# Designing a minibinder against a universal stress protein

Target, a universal stress protein from Burkholderia (possibly one domain of it): MYERIFAALDGSRSARLALDEAITLARDSGSLIIALCVVSDTPRIADVDSGYIDQRDPAGLAADEAAIAASDAETAFQLAGVRGIAQTIDACGENVSDVLARAAAEYDADLIVIGTHGRRGVRRLLLGSVAESLVRIADRPVLVVREGARACAGM

Starting binder, a minibinder of 87 residues: MKEIIENNDEELEEFIASAERNRPVRPILLTLLRRFVYFHPFDNDEIPERELIFAVKGSDENETYYFVFTKKDDGKLRLDYAFVEKQ

Structure prediction before any mutation:
Amino acid sequence: MYERIFAALDGSRSARLALDEAITLARDSGSLIIALCVVSDTPRIADVDSGYIDQRDPAGLAADEAAIAASDAETAFQLAGVRGIAQTIDACGENVSDVLARAAAEYDADLIVIGTHGRRGVRRLLLGSVAESLVRIADRPVLVVREGARACAGM
Amino acid sequence: MKEIIENNDEELEEFIASAERNRPVRPILLTLLRRFVYFHPFDNDEIPERELIFAVKGSDENETYYFVFTKKDDGKLRLDYAFVEKQ
């Protein structure tokens, strides 16, 4: 039996679809869902000379976006009647995948659930950079949720 | 290289057993398989809603086992294929 499901949030539709799958699994099992949104809009320390904050962050979220994603997850847990908590954490310059893997280990999660915008390739599986890194570095099972081709047209 | 598993019960059970060496994955897989999986051909007009990819490392750290599902509009899952990737 699995008891703890770790869900990665990034405010995207794919991450919400991943959360929905985690909720489905938790309703079946009674598992606790731990949802984590990584904040990466904190300026890198090495950019001190300019005095301007470089807000480039390929994988993480701004702090206010992360708070919204966490609040939306709490609402989804309540509406679905599942046990869940949602948190934000500052990456502090770390890669998002490393932060997620460490947090999942600290919670002793049985499963990591993550969304991706990766593309289906002919004869290969394209997971996107965060999901691919997690599969490589995590020591626990990973469920990757990707939007179908119909959803990609959803403008 | 990748080795694709046909969707039959005997080969799938052996593949699951091979994937479980490091951590128990069977309860999660059985939940996915029992609730939403069918092995019969689907209607030609069905349009996939999303893809679910379950990945776990085997006992050899150089091996990753994958189970690829399509979720349809009605919420059912179909196991499309499973394979192991070696470095």

Let's look at the site before we touch anything. The target offers an exposed strand, Val142 to Arg146, with a greasy face around Leu125, Leu127, Val135, Pro141 and Leu143. To one side lies a helix carrying Leu17, Glu21 and Leu25. Charged residues, among them the target's Arg120, Arg146 and Arg150, ring the patch.

The starting binder lays its first strand, residues 50 to 57, alongside that target strand. Binder residues Glu51, Ile53 and Ala55 pair through their backbones with target residues Arg146, Val144 and Val142. The binder's Phe54 packs on Leu111, Pro141 and Leu143 of the target, while its second helix sits near the target's Tyr2 and Leu25.

All the structures and outcomes below are computed predictions, and no experiment has tested them. Each mutant is compared with the best design so far, which we call the incumbent. At the outset, that is the starting binder.

## 1. Mutant R35A

Problem: Arg35 sits on the binder's second helix, where it only grazes Thr24 and Asp28 of the target. The mutation R35A cuts this long, charged side chain down to a methyl group. I'd welcome your opinion: does it push the predicted affinity up or down?

Solution: Neither direction, it seems, so the incumbent stays. Ala35 still grazes the target's Thr24. Elsewhere the binder's Arg23 picks up Pro141, while its Pro27 lets go of Tyr2. The likely reason is that so loose a contact leaves little to lose.

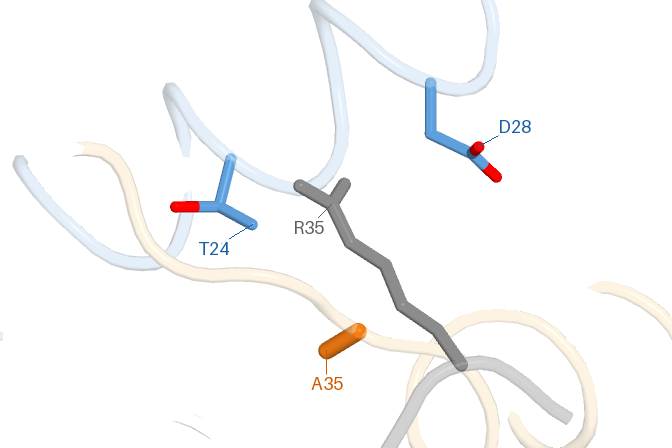
Close-up of R35A near target residues Thr24 and Asp28, with the old side chain in gray, the new one in orange and the target's residues in blue. The close-ups each come from a single predicted structure, whose polar contacts are dashed; the text follows the consensus of the predictions, so the two can differ.

## 2. Mutant L77I

Problem: Leu77 lies on the binder's third strand and has no steady contact with the target. The mutation L77I keeps the side chain greasy and the same size, changing only its branching. Is this mutant predicted to be a poorer binder than the incumbent?

Solution: No, it is predicted to be a better one, and it becomes the new incumbent. Ile77 doesn't touch the target either. The one gain is at a distance, where the binder's Tyr81 now packs on the target's Arg120. That is thin evidence, and the contacts don't really explain the improvement.

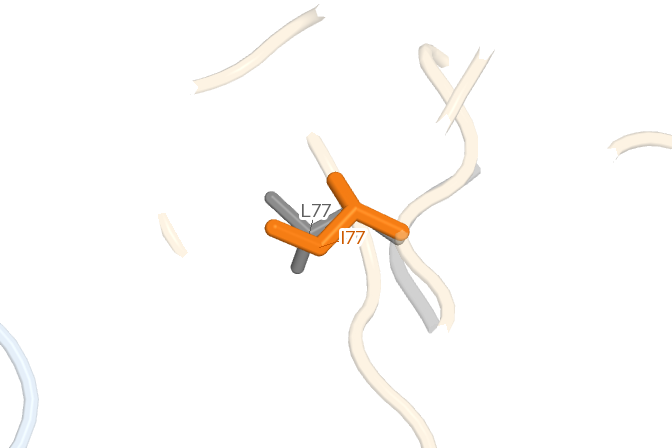
Close-up of L77I, with no target residue close enough to be drawn.

## 3. Mutant L29D

Problem: Leu29 is on the binder's second helix, again without a steady target contact. The mutation L29D replaces a greasy side chain with a negatively charged one. Is complex formation with the target predicted to be favoured or disfavoured?

Solution: Disfavoured, and the incumbent holds its place. Asp29 touches nothing on the target, yet the whole predicted pose shifts. The binder's Tyr66 and Val68 lose the target's Leu125, and its Asp80 loses a salt bridge with Arg120. Binder Arg35 does gain a salt bridge with the target's Asp28, but binder Arg26 ends up near Arg140, like charge facing like. Perhaps a charge is poorly suited to a spot that held a greasy side chain, and the binder's own fold feels it.

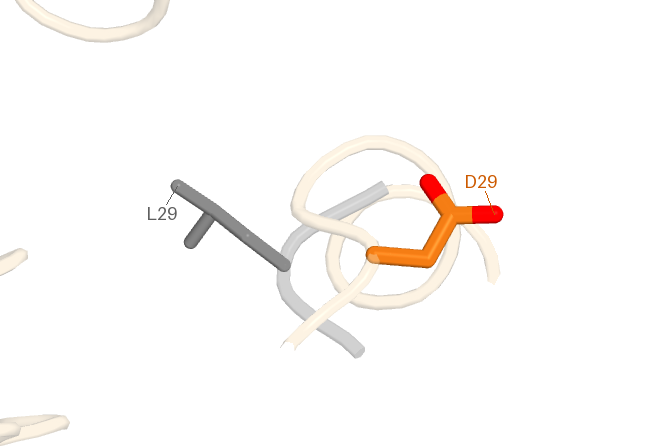
Close-up of L29D, with the old binder laid onto the new pose and no target residue close enough to be drawn.

## 4. Mutant R50L

Problem: Arg50 opens the binder's first strand. It packs on the target's Glu21 and forms a salt bridge with it. The mutation R50L gives up the charge for a greasy side chain. Tell me, does the model expect this mutant to bind better or worse than the incumbent?

Solution: Neither; predicted binding looks about equal, and the incumbent is unchanged. Leu50 packs on Leu17, Glu21 and Val145 of the target. Farther off, the binder's Asp80 and Tyr81 both lose the target's Arg120. New greasy contact may be making up for the lost charge pair.

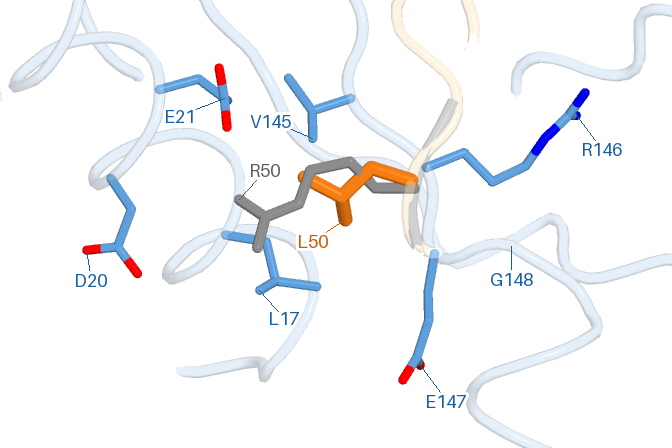
Close-up of R50L, with target residues Leu17, Asp20, Glu21, Val145, Arg146, Glu147 and Gly148 drawn.

## 5. Mutant I47L, K71R, D73P

Problem: Now three mutations arrive together. In the incumbent, loop residue Ile47 packs on the target's Arg150, and loop residue Asp73 forms a salt bridge with that same arginine. Lys71, on the binder's second strand, packs on the target's Glu21 and pairs with its charge. I47L swaps one greasy side chain for another, K71R keeps the positive charge, and D73P removes a negative one. Is this triple mutant predicted to be the better binder?

Solution: No, it is predicted to be far worse, and the incumbent stays. The model no longer settles on a trustworthy placement for the binder, so there are no new contacts to read. With three changes at once, we can't say which of them does the damage.

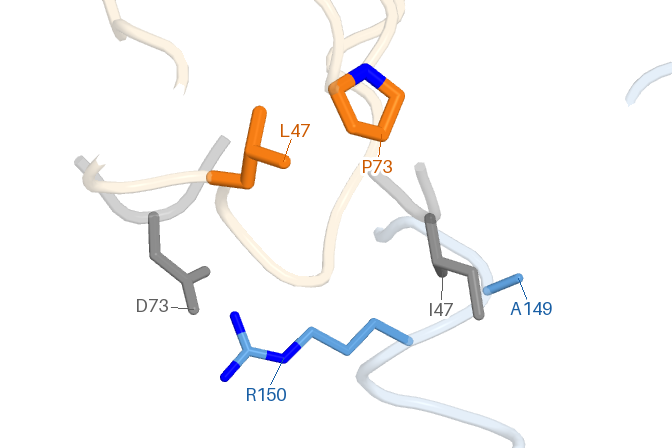
Close-up of I47L and D73P, with the variant laid onto the earlier design's pose and target residues Ala149 and Arg150 drawn.

## 6. Mutant E49Y

Problem: Glu49 is a loop residue just ahead of the binder's first strand. Its steady contact is a backbone-to-backbone hydrogen bond with the target's Gly148. The mutation E49Y trades a negative charge for a large aromatic ring. What is your opinion: does predicted affinity go up or down?

Solution: Neither way, as far as the model can tell, and the incumbent remains. Tyr49 keeps the backbone bond to Gly148. The side chain of the binder's Arg23 gains a hydrogen bond to the backbone of the target's Asp139, while binder Ile47 loses Arg150. A likely reading is that the contact that counts here belongs to the backbone, which both residues supply.

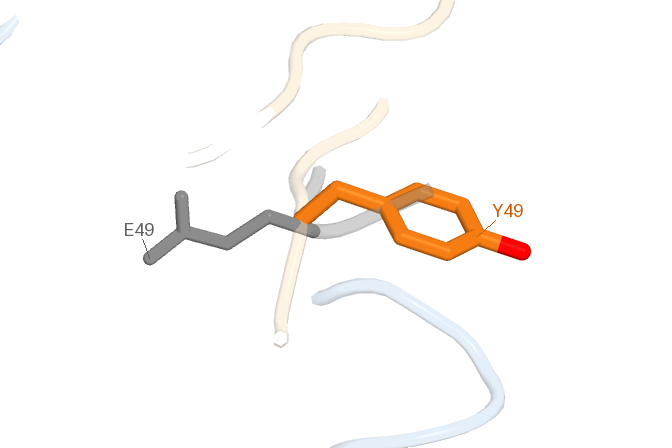
Close-up of E49Y, with no target residue close enough to be drawn.

## 7. Mutant A55Y

Problem: Ala55 sits in the middle of the binder's first strand. It packs on the target's Val135 and shares a backbone hydrogen bond with Val142. The mutation A55Y puts a large aromatic side chain there. Is the result a poorer binder than the incumbent, by prediction?

Solution: Yes, a poorer one, so the incumbent is kept. That may surprise you, because Tyr55 touches more: Leu125, Leu127, Val135, Val142 and Val144 of the target, with the backbone bond intact. But the binder's Tyr66 loses Val135, and its Phe83 leaves Leu125 for Arg123. The added bulk probably crowds out neighbours that were already using this greasy patch.

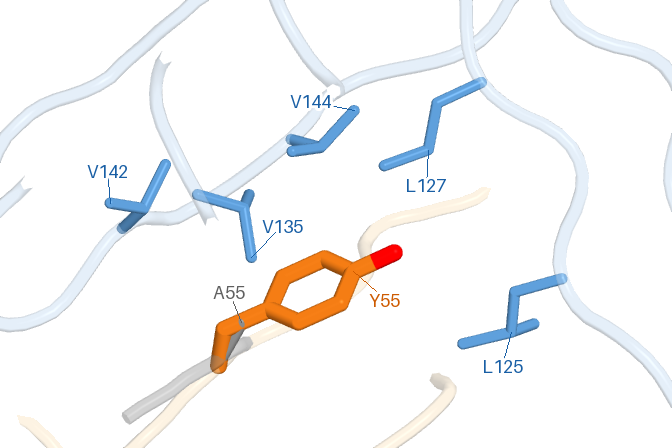
Close-up of A55Y, with target residues Leu125, Leu127, Val135, Val142 and Val144 drawn.

## 8. Mutant K71R

Problem: Back to Lys71 on the binder's second strand, this time by itself. It packs on the target's Glu21 and forms a salt bridge with it. The mutation K71R exchanges one positive side chain for another. Does the model see complex formation as favoured or disfavoured?

Solution: Favoured, and the mutant becomes the incumbent, now carrying L77I and K71R. Arg71 keeps both the packing and the salt bridge with Glu21. Elsewhere the binder's Phe36 now packs on the target's Leu25 and its Pro48 on Leu17, while Ile47 loses Arg150 and Val68 loses Leu125. Since the contact at position 71 looks the same as before, the new greasy contacts along the target's helix may be what helps.

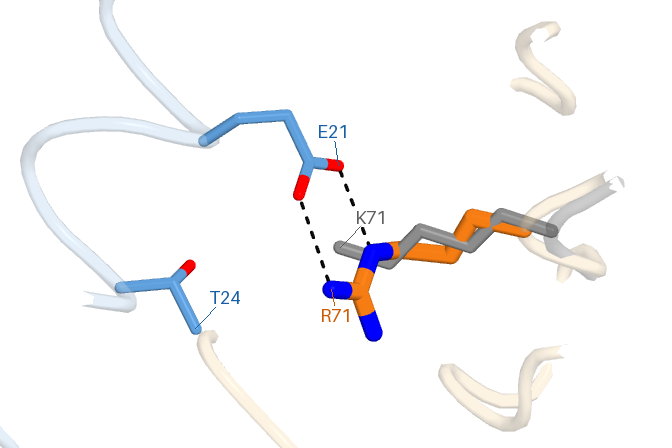
Close-up of K71R, with target residues Glu21 and Thr24 drawn.

## 9. Mutant R50Y

Problem: We return to Arg50, which in the present incumbent packs on the target's Leu17 and Val145 and forms a salt bridge with Glu21. The mutation R50Y brings in an aromatic ring with a polar tip. Tell me whether you expect predicted binding to be better or worse than the incumbent's.

Solution: Worse, and the incumbent stands. Tyr50 forms a hydrogen bond to the target's Glu21 and packs on Glu21 and Val145, but Leu17 is lost. So is the contact between the binder's Phe36 and the target's Leu25. The missing charge can't be the whole story, because R50L gives it up too and holds level. The lost greasy contacts are a more plausible cause.

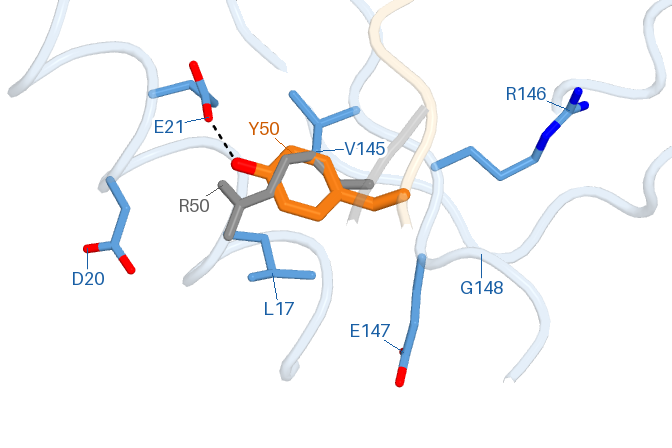
Close-up of R50Y, with target residues Leu17, Asp20, Glu21, Val145, Arg146, Glu147 and Gly148 drawn.

## 10. Mutant F54M

Problem: Phe54, on the binder's first strand, packs on the target's Leu143. The mutation F54M keeps the position greasy but swaps the flat ring for a slim, flexible chain. Is this mutant predicted to be the better binder?

Solution: No, it is predicted to be worse, and the incumbent is unchanged. Met54 makes only glancing contact with Pro141, Val142 and Leu143 of the target, and the binder's Phe36 again loses Leu25. Greasiness alone doesn't seem to be enough here; the aromatic ring probably covers the patch better.

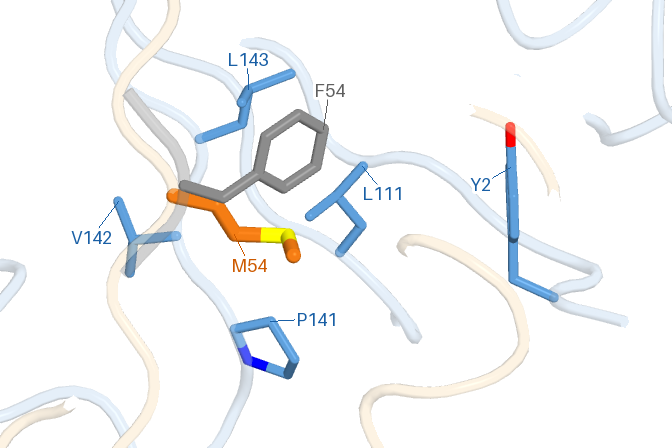
Close-up of F54M, with target residues Tyr2, Leu111, Pro141, Val142 and Leu143 drawn.

## 11. Mutant E49L

Problem: Glu49 comes up again, still bonded backbone to backbone with the target's Gly148. The mutation E49L replaces its charge with a greasy side chain. Up or down for the predicted affinity: what would you say?

Solution: Down, so the incumbent stays. Leu49 keeps the backbone bond and adds packing on Gly148, Ala149 and Ala151 of the target. Meanwhile the binder's Phe36 loses Leu25 and its Pro48 loses Leu17. The local gain apparently doesn't pay for those losses. E49Y, which held level, was tried on an incumbent that had neither contact to lose.

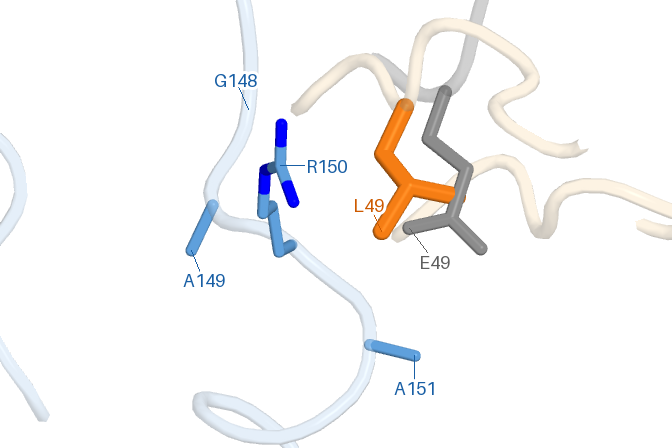
Close-up of E49L, with target residues Gly148, Ala149, Arg150 and Ala151 drawn.

## 12. Mutant T31R, L32M, A55V

Problem: Here are three mutations at once. On the binder's second helix, Thr31 brushes the target's Met1 and Tyr2, and Leu32 has no steady contact. On the first strand, Ala55 packs on Val135 and shares its backbone bond with Val142. T31R adds length and positive charge, L32M exchanges greasy side chains, and A55V adds a little bulk. Is the triple mutant a poorer binder than the incumbent, by prediction?

Solution: Yes, poorer, and the incumbent is retained. Arg31 finds no steady partner on the target, and Met32 only brushes Leu25. Val55 keeps both of alanine's contacts, but the binder's Tyr66 loses Val135, as it does in A55Y. Crowding at position 55 may therefore contribute, though the three mutations can't be separated here.

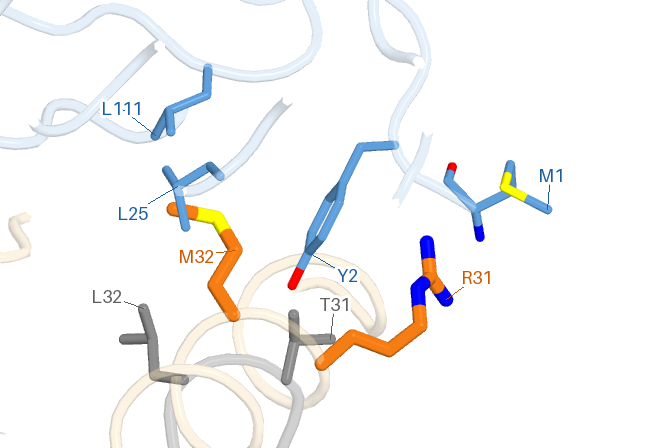
Close-up of T31R and L32M, with target residues Met1, Tyr2, Leu25 and Leu111 drawn.

## 13. Mutant F42Y

Problem: Phe42 is a loop residue of the binder without a steady target contact. The mutation F42Y keeps the ring and adds a polar hydroxyl. Does the model have this favouring complex formation, or disfavouring it?

Solution: Neither; predicted formation is unaffected, and the incumbent stays. Tyr42 makes no steady contact with the target, and no other contact changes. A small change in polarity away from the interface probably has little to act on.

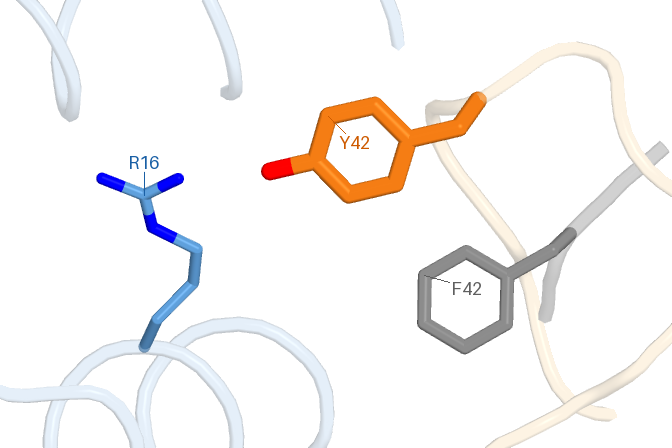
Close-up of F42Y, with the old binder laid onto the new pose and target residue Arg16 drawn.

## 14. Mutant I28A, T31R, R50Y

Problem: Another trio. On the binder's second helix, Ile28 packs on the target's Pro141 and Thr31 brushes Met1 and Tyr2. On the first strand, Arg50 packs on Leu17 and Val145 and pairs with the charge of Glu21. I28A trims a side chain, T31R adds a long positive one, and R50Y brings back the aromatic ring. Should we expect the model to bind this one better or worse than the incumbent?

Solution: Better, by prediction, and it takes over as the incumbent. Ala28 forms a hydrogen bond to the target's Tyr2 through its own backbone. Arg31 now packs on Met1 and Tyr2 and forms a salt bridge with Asp110. Tyr50 bonds to Glu21 and packs on Leu17, Glu21 and Val145. The binder's Arg35 joins in as well, packing on Leu25 and bonding to the backbone of Leu25 and Arg27. There are losses too: Pro48 leaves Leu17, Glu49 gives up its backbone bond to Gly148, and Arg71 no longer packs on Glu21. The opposite charges of Arg31 and Asp110 plausibly help, but the credit belongs to the set, since R50Y alone does worse.

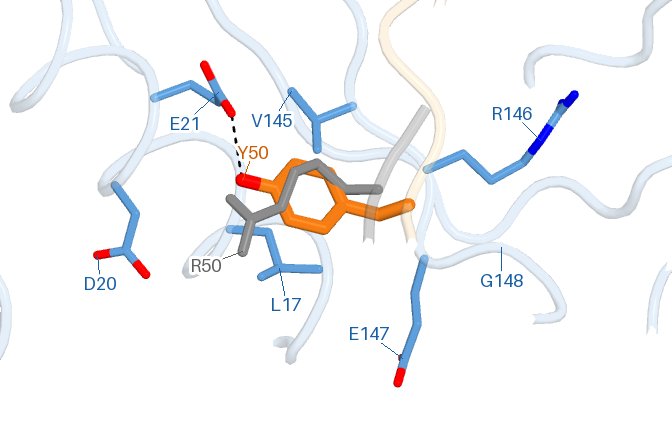
Close-up of R50Y in this mutant, with target residues Leu17, Asp20, Glu21, Val145, Arg146, Glu147 and Gly148 drawn.

## 15. Mutant H40F

Problem: His40 sits in a binder loop and has no steady contact with the target. The mutation H40F makes it greasier while keeping it aromatic. Is the mutant predicted to be the better binder?

Solution: No, it is predicted to be comparable, and the incumbent stays. Phe40 just grazes Thr24 and Arg27 of the target, and the binder's Phe42 now packs on Asp20. Against that, binder Glu51 loses its salt bridge with Arg120. Small gains and one loss may roughly cancel.

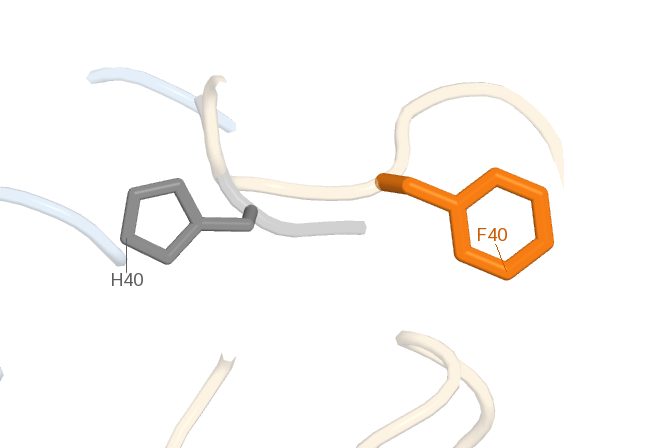
Close-up of H40F, with the old binder laid onto the new pose and no target residue close enough to be drawn.

## The best design

The mutant with I28A, T31R and R50Y is the overall best. It also carries L77I and K71R, and it is predicted to be far better than the starting binder.

Final binder: MKEIIENNDEELEEFIASAERNRPVRPALLRLLRRFVYFHPFDNDEIPEYELIFAVKGSDENETYYFVFTRKDDGKIRLDYAFVEKQ

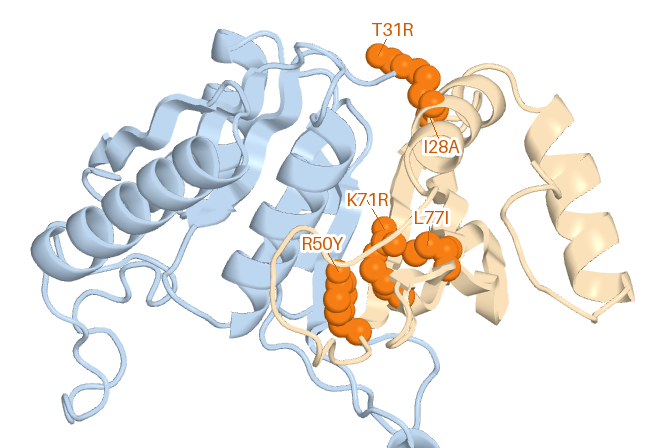
The whole final complex, with the target in pale blue, the binder in pale orange and the side chains that differ from the start shown as orange spheres.

## What this target wants from a binder

The predictions favor a binder whose first strand pairs with the target's strand from Val142 to Arg146. Binder residues 51, 53 and 55 make those backbone bonds, and Glu51 adds salt bridges with the target's Arg120 and Arg146.

Position 54 favors a broad aromatic side chain over a slim greasy one. Position 55 seems to want a small one: tyrosine does worse, and valine appears only in a losing set. Leave room there for the binder's Tyr66 and Phe83 to reach the target's Val135 and Leu125.

Facing the target's Glu21, a positive charge suits position 71, with arginine preferred to lysine. Position 50 depends on its surroundings: leucine equals arginine, while tyrosine loses alone and wins in company. In every case that holds up, the residue at 50 touches the target's Leu17.

On the second helix, Arg31 is promising when it reaches the target's Asp110, but it has succeeded only alongside I28A and R50Y. Arg35 looked dispensable early on; it makes more contacts in the final design, where its removal is untested.

As for what to avoid, a negative charge at position 29 is predicted to hurt even without touching the target. Leucine at position 49 adds contacts and still loses. I47L and D73P deserve caution, since they appear only in the mutant that fails badly, whereas K71R helps by itself. And L77I is a reminder that some predicted gains have no visible cause at the interface.